The target is a bacterial hydrogenase maturation protease.

Target sequence: MGRQGNRVLIIGYGNPGRLDDGLGPEFAARMEKLNLEGVTVDSNYQLAVEDAAAIAEHDFVIFADADTAGAEPFHFEAVVPRSHMSFSSHSISADALMAMAEDLLNSRAEAYMLGIRGYEFNQFGERISPKALENLDSALDFMKQALEDCNFENYVTRNTAENR

Starting antibody Fv, numbered sequentially along each chain: VH: QVQLVQSGAEVKKPGSSVKVSCKASGYPFQFFDTNWVRQAPGQGLEWMGRVLPVFDEIDYAEKFKKRVTITADKSTSTAYMELSSLRSEDTAVYYCARWSSGSDKEYYWGQGTLVTVSS VL: EIVLTQSPDFQSVTPKEKVTITCSANSAVFMLYWYQQKPDQSPKLWVHGATNLMSGVPSRFSGSGSGTDFTLTINSLEAEDAATYYCHHSDDDPSTFGGGTKVEIK

Predicted complex (target, then binder):
């Protein structure tokens, strides 16, 4: 048998103290409370080089973050590993992180970005706006369904009439 | 468990160099920054620089840039800080540290290495 | 370079009284940390993300603030709280510390 079971890593990231930028961590917190078998949940302020080690231990990685301009309620896209010449220990993009895990740790993880539409970002506060909470609820329901079969490529958002 | 163990105290003469080691264990050393911080007697904490071993990425504080060399040996999980052209004001405790990335997380400081510069 | 300025440099405080320590930055800080250091010891991370107490830190401590102005508060000073407190950021290089605030029991 190839992979045994579906080991899924969810990384929700953003700043809980910056209004809707807390969508990623809040998504992670709610997913963690579900105690789903085969699902590991992590919550960070931002992605870091050290996350490559965790990524290499999983079959699928779901990045969850706030989206300032994307389609409501959320969008879901594949993350294509891409090497970058410029990044640091303080900030690394999801595609660069996946490339590093593949190149240095032989990761075969398939990764996806769940961008949850938010609206309020420019002030300090731990409150997520009411409309962003509706989008979060939709993203939670979506992810629970996607996790039932882990055929995440079938759920990828495309440039369609619903995105126009 | 996660540990950072530093080399022992040293007494040095002005104009010489010192090289402090910091051996890491219990975590994937090469994927984390190792930071160097010093503290002169009765004074505050002062960042000297860092290394990210996986890419040999190194940054120095401007104050130390011309006298400090920071390196890492991935095979032994050991970071090094070398300070040259020592002066009496370089008398301090030198720490290595791994800081939390993101929300939680664990921090680890070495036990400190006292370097005394006297003639 | 982000410069962190702490105030005051020193406080001598009657037991059970409130201690307030401020940290001001010359530009916005995303991730601010507070450390506690006792004599002859390594610094200990006390607060991360400006407001989140590390495990084992007593609830009489609280962190607040965002952007450029941050505060560490001890609501009712205990003897074991006598120490030097540092604010710290690692948003950018160089990573910098505040000058420290020494807290003593009066």

All structures and effects on binding are derived from computation, not from experiment.

Introduced into the starting binder, heavy F31N is a large setback for predicted binding. In CDR-H1, Phe31 packs against the helical target residues Val49, Leu104 and Leu105. The asparagine variant yields no reliable pose, probably because a polar amide suits this hydrophobic patch poorly.

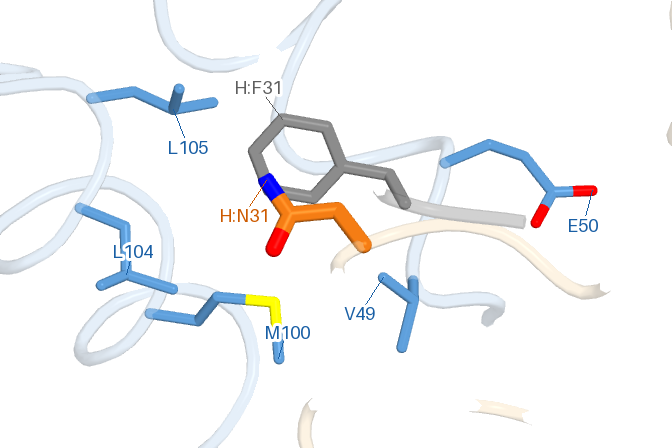
Heavy F31N beside target Val49, Leu104 and Leu105, with the old side chain gray, the new one orange and target residues blue. Here and below, any dashes link polar atoms that lie close in one sampled model; only those that persist from model to model count as bonds in the text.

In the next step, light M31Y modifies CDR-L1, and predicted affinity rises. Met31 packs against target Tyr45, whereas the tyrosine lies against Asn44. The pose shifts, and heavy Ser103 gains a backbone-to-backbone hydrogen bond with the target strand at Ser43, which may outweigh a new approach of heavy Asp104 to the like-charged target Glu50. This variant becomes the parent sequence.

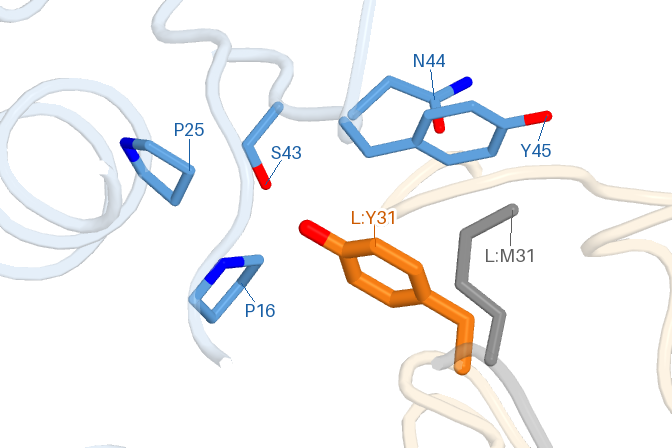
Light M31Y near target Ser43, Asn44 and Tyr45, with the old binder superposed on the new pose.

Bearing heavy E57H, the binder is predicted to bind less strongly. Glu57 in CDR-H2 hydrogen-bonds to target Ser89, but histidine makes no stable contact. As the pose shifts, light Tyr31 trades packing on target Asn44 for a hydrogen bond to the Tyr45 backbone, and the heavy Ser103 backbone bond is lost.

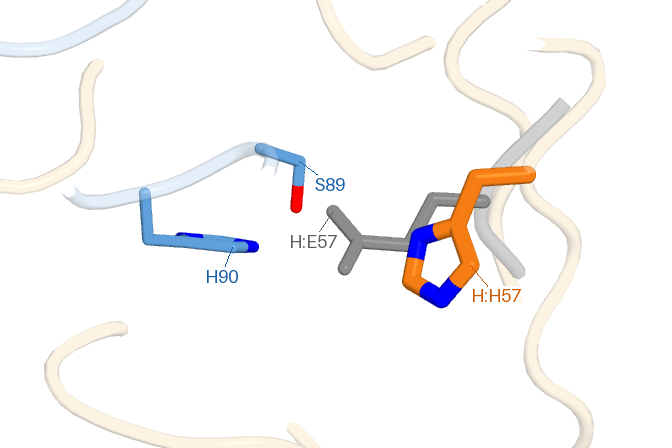
Heavy E57H near target Ser89 and His90.

For the heavy R50I variant, the modelled interface binds far worse. Arg50 in CDR-H2 hydrogen-bonds to target His90, while the shorter, nonpolar isoleucine only grazes Ser89. The binder repositions, gaining light-chain hydrogen bonds to target Tyr45 but losing the heavy Glu57 bond to Ser89 and some heavy Phe32 and Phe55 packing. Arginine may therefore help hold the neighboring contacts in place.

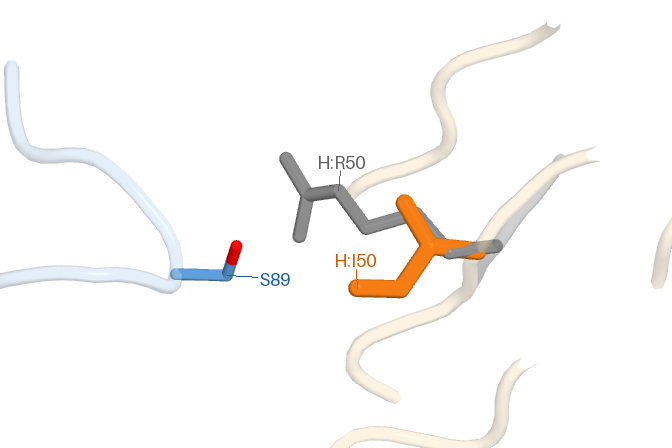
Heavy R50I near target Ser89, with the old binder superposed on the new pose.

Carrying light F30Y, the binder forms a predicted interaction that roughly matches that of the parent sequence. The CDR-L1 ring moves from target Gly17 to the adjacent Pro16, and the added hydroxyl has no evident partner. Phe30 is retained.

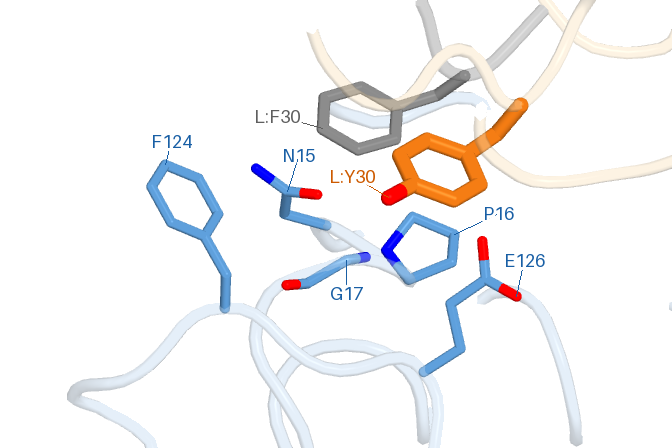
Light F30Y near target Pro16 and Gly17.

Heavy F31D is a severe setback for computed binding. In the parent sequence, Phe31 contacts target Val49, Ala52, Met100, Leu104 and Leu105. Aspartate, like asparagine, gives no dependable pose, consistent with the cost of burying a polar, here charged, group among nonpolar side chains.

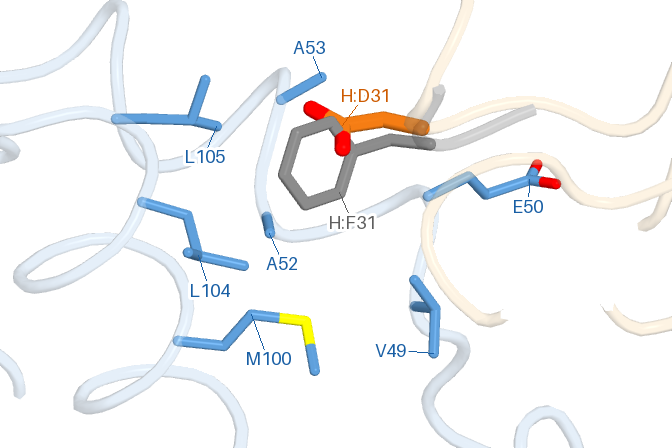
Heavy F31D near target Val49, Met100, Leu104 and Leu105, with the variant superposed on the earlier pose.

With heavy F32H in CDR-H1, predicted affinity falls. Phe32 packs against target Glu50 and Ala53, but the smaller, more polar histidine reaches only Glu50. The pose changes, and CDR-H3 loses hydrogen bonds from Ser101 to target Glu50 and from Ser103 to target Ser43, suggesting that the phenyl ring helps position that loop.

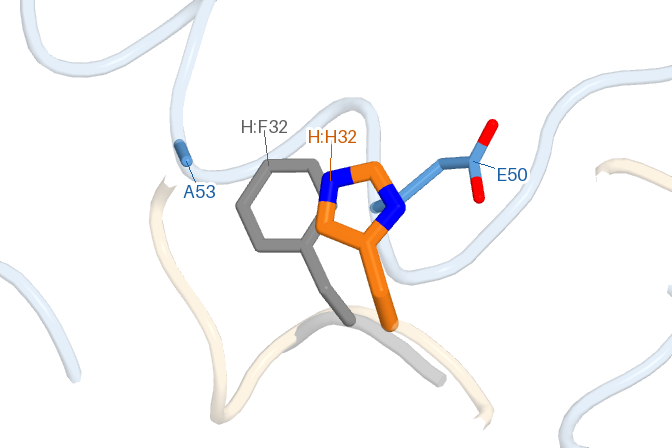
Heavy F32H beside target Glu50 and Ala53.

Bearing heavy G102E, the binder is expected to bind much less strongly. Gly102 in CDR-H3 makes only marginal contact with target Ser43 and Asn44. Glutamate adds packing against target Asn44 and Tyr45, but the backbone bond of neighboring Ser103 disappears, possibly because the side chain keeps the loop from lying close to the strand.

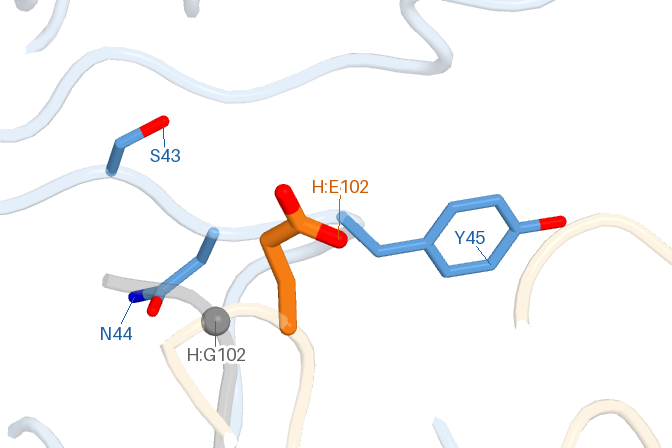
Heavy G102E near target Ser43, Asn44 and Tyr45.

For the heavy D33Y variant, the interface is predicted to bind better. Asp33 in CDR-H1 has no persistent contact in the parent sequence, whereas the longer tyrosine hydrogen-bonds to target Ser89. Heavy Leu52 no longer packs on that serine, but heavy Asp104 also ceases to approach target Glu50. Both the new bond and reduced repulsion may contribute, and the mutation is carried forward.

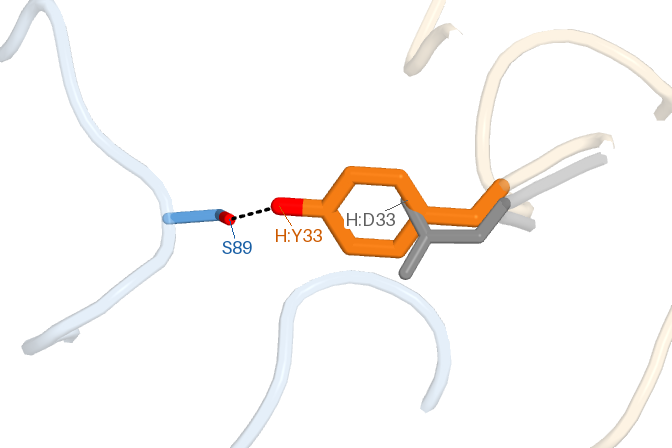
Heavy D33Y beside target Ser89.

Carrying heavy G102N, the binder forms a weaker modelled interaction than the parent sequence. Unlike glycine, asparagine hydrogen-bonds to target Asn44, Glu50 and Asp51, and heavy Ser100 gains a bond to Glu50. However, heavy Ser103 loses its hydrogen bonds and packing with target Ser43, for which the new contacts apparently do not compensate.

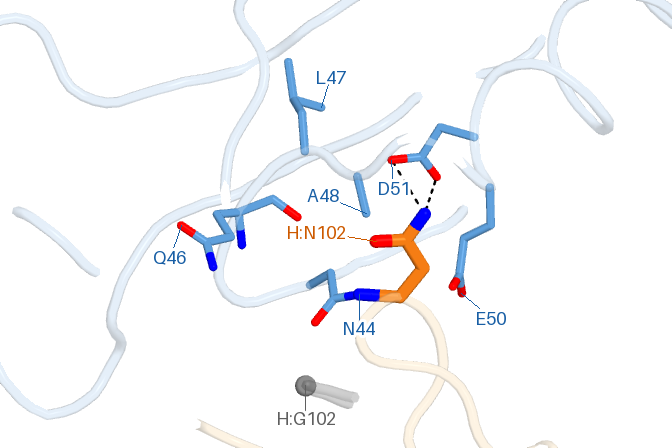
Heavy G102N near target Asn44, Glu50 and Asp51, with the old binder superposed on the new pose.

Introduced next, light Y31R is a setback for predicted binding. Tyr31 now packs against both target Asn44 and Tyr45, while arginine retains only Tyr45. Hydrogen bonds from heavy Ser101 to target Asn44 and from heavy Ser103 to target Ser43 also vanish, so the aromatic ring may support CDR-H3 in a way that a flexible chain does not.

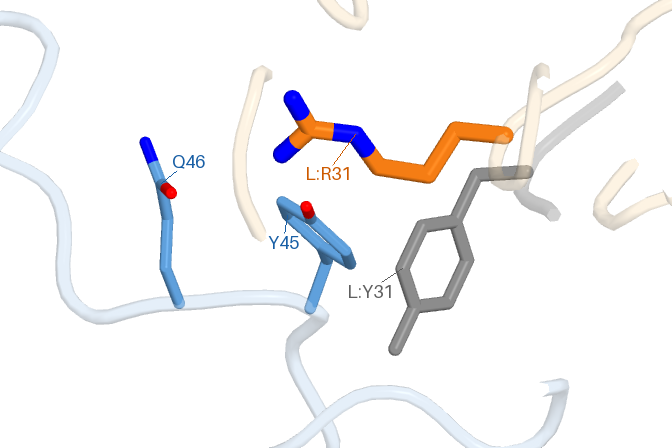
Light Y31R near target Tyr45 and Gln46, with the old binder superposed on the new pose.

When heavy G102K modifies the binder, computed affinity falls sharply. Where glycine makes little contact, lysine packs against target Asn44 and Ala48 and forms a salt bridge with Asp51. Despite this and other gains, the heavy Ser101 bond to target Asn44 and the Ser103 bonds to target Ser43 are lost. Acidic, neutral and basic replacements all disrupt the Ser103 backbone pairing, implying a need for glycine's small size or flexibility.

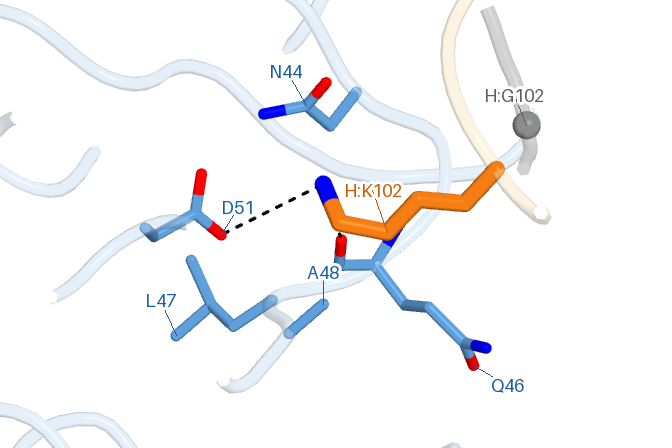
Heavy G102K near target Asn44, Ala48 and Asp51, with the old binder superposed on the new pose.

Bearing heavy E57R, the binder is predicted to bind the target less strongly. Arginine packs against target Ser89 but does not reproduce the glutamate's hydrogen bond. Together with the histidine result, this suggests that the carboxylate is the better partner for that serine.

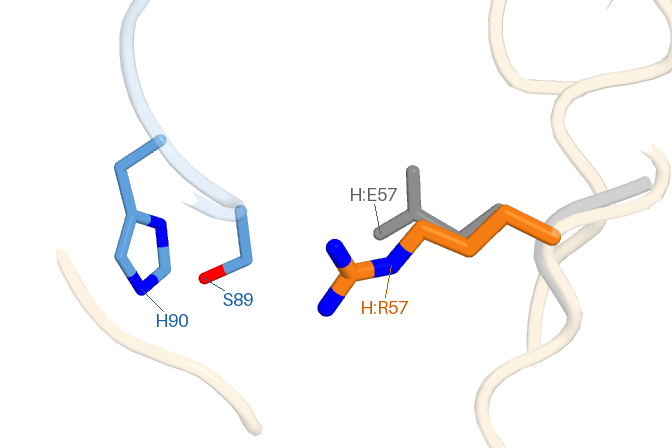
Heavy E57R near target Ser89 and His90.

For the heavy F31V variant, the modelled interface binds better. Phe31 contacts target Ala52, Met100, Leu104 and Leu105. Valine keeps Leu105, packs against Val49 and forms a backbone-to-backbone hydrogen bond with Glu50, while heavy Pro28 gains contact with target Leu105. Unlike asparagine and aspartate, valine remains hydrophobic, and its smaller size may let CDR-H1 settle closer. The mutation is kept.

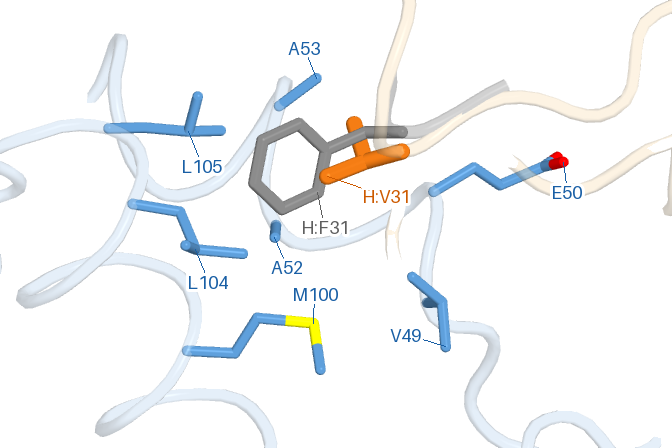
Heavy F31V near target Val49, Glu50, Leu104 and Leu105.

The best design combines light M31Y, heavy D33Y and heavy F31V. It has a confidently modelled interface and is predicted to bind far better than the starting binder.

Final sequence: VH: QVQLVQSGAEVKKPGSSVKVSCKASGYPFQVFYTNWVRQAPGQGLEWMGRVLPVFDEIDYAEKFKKRVTITADKSTSTAYMELSSLRSEDTAVYYCARWSSGSDKEYYWGQGTLVTVSS VL: EIVLTQSPDFQSVTPKEKVTITCSANSAVFYLYWYQQKPDQSPKLWVHGATNLMSGVPSRFSGSGSGTDFTLTINSLEAEDAATYYCHHSDDDPSTFGGGTKVEIK

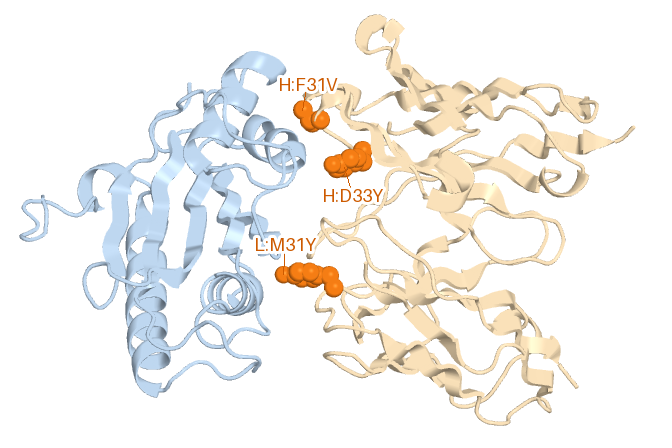
The final complex, with the target pale blue, the binder pale orange and side chains that differ from the start as orange spheres.

Against the target's helical patch of Val49, Ala53, Met100, Leu104 and Leu105, the predictions favor nonpolar side chains: compact valine at heavy 31 and phenylalanine at heavy 32, accompanied by heavy Pro28, Leu52, Val54 and Phe55. At the target's Ser89–His90 loop, they favor hydrogen-bonding partners, namely heavy Tyr33 and Glu57, with Arg50 retained. Along target Ser43 to Tyr45, they favor tyrosine at light 31, either phenylalanine or tyrosine at light 30, and glycine at heavy 102, which appears to let heavy Ser103 pair with the target backbone. They disfavor polar residues at heavy 31, histidine or arginine in place of heavy Glu57, and added side-chain contacts that come at the expense of that backbone pairing.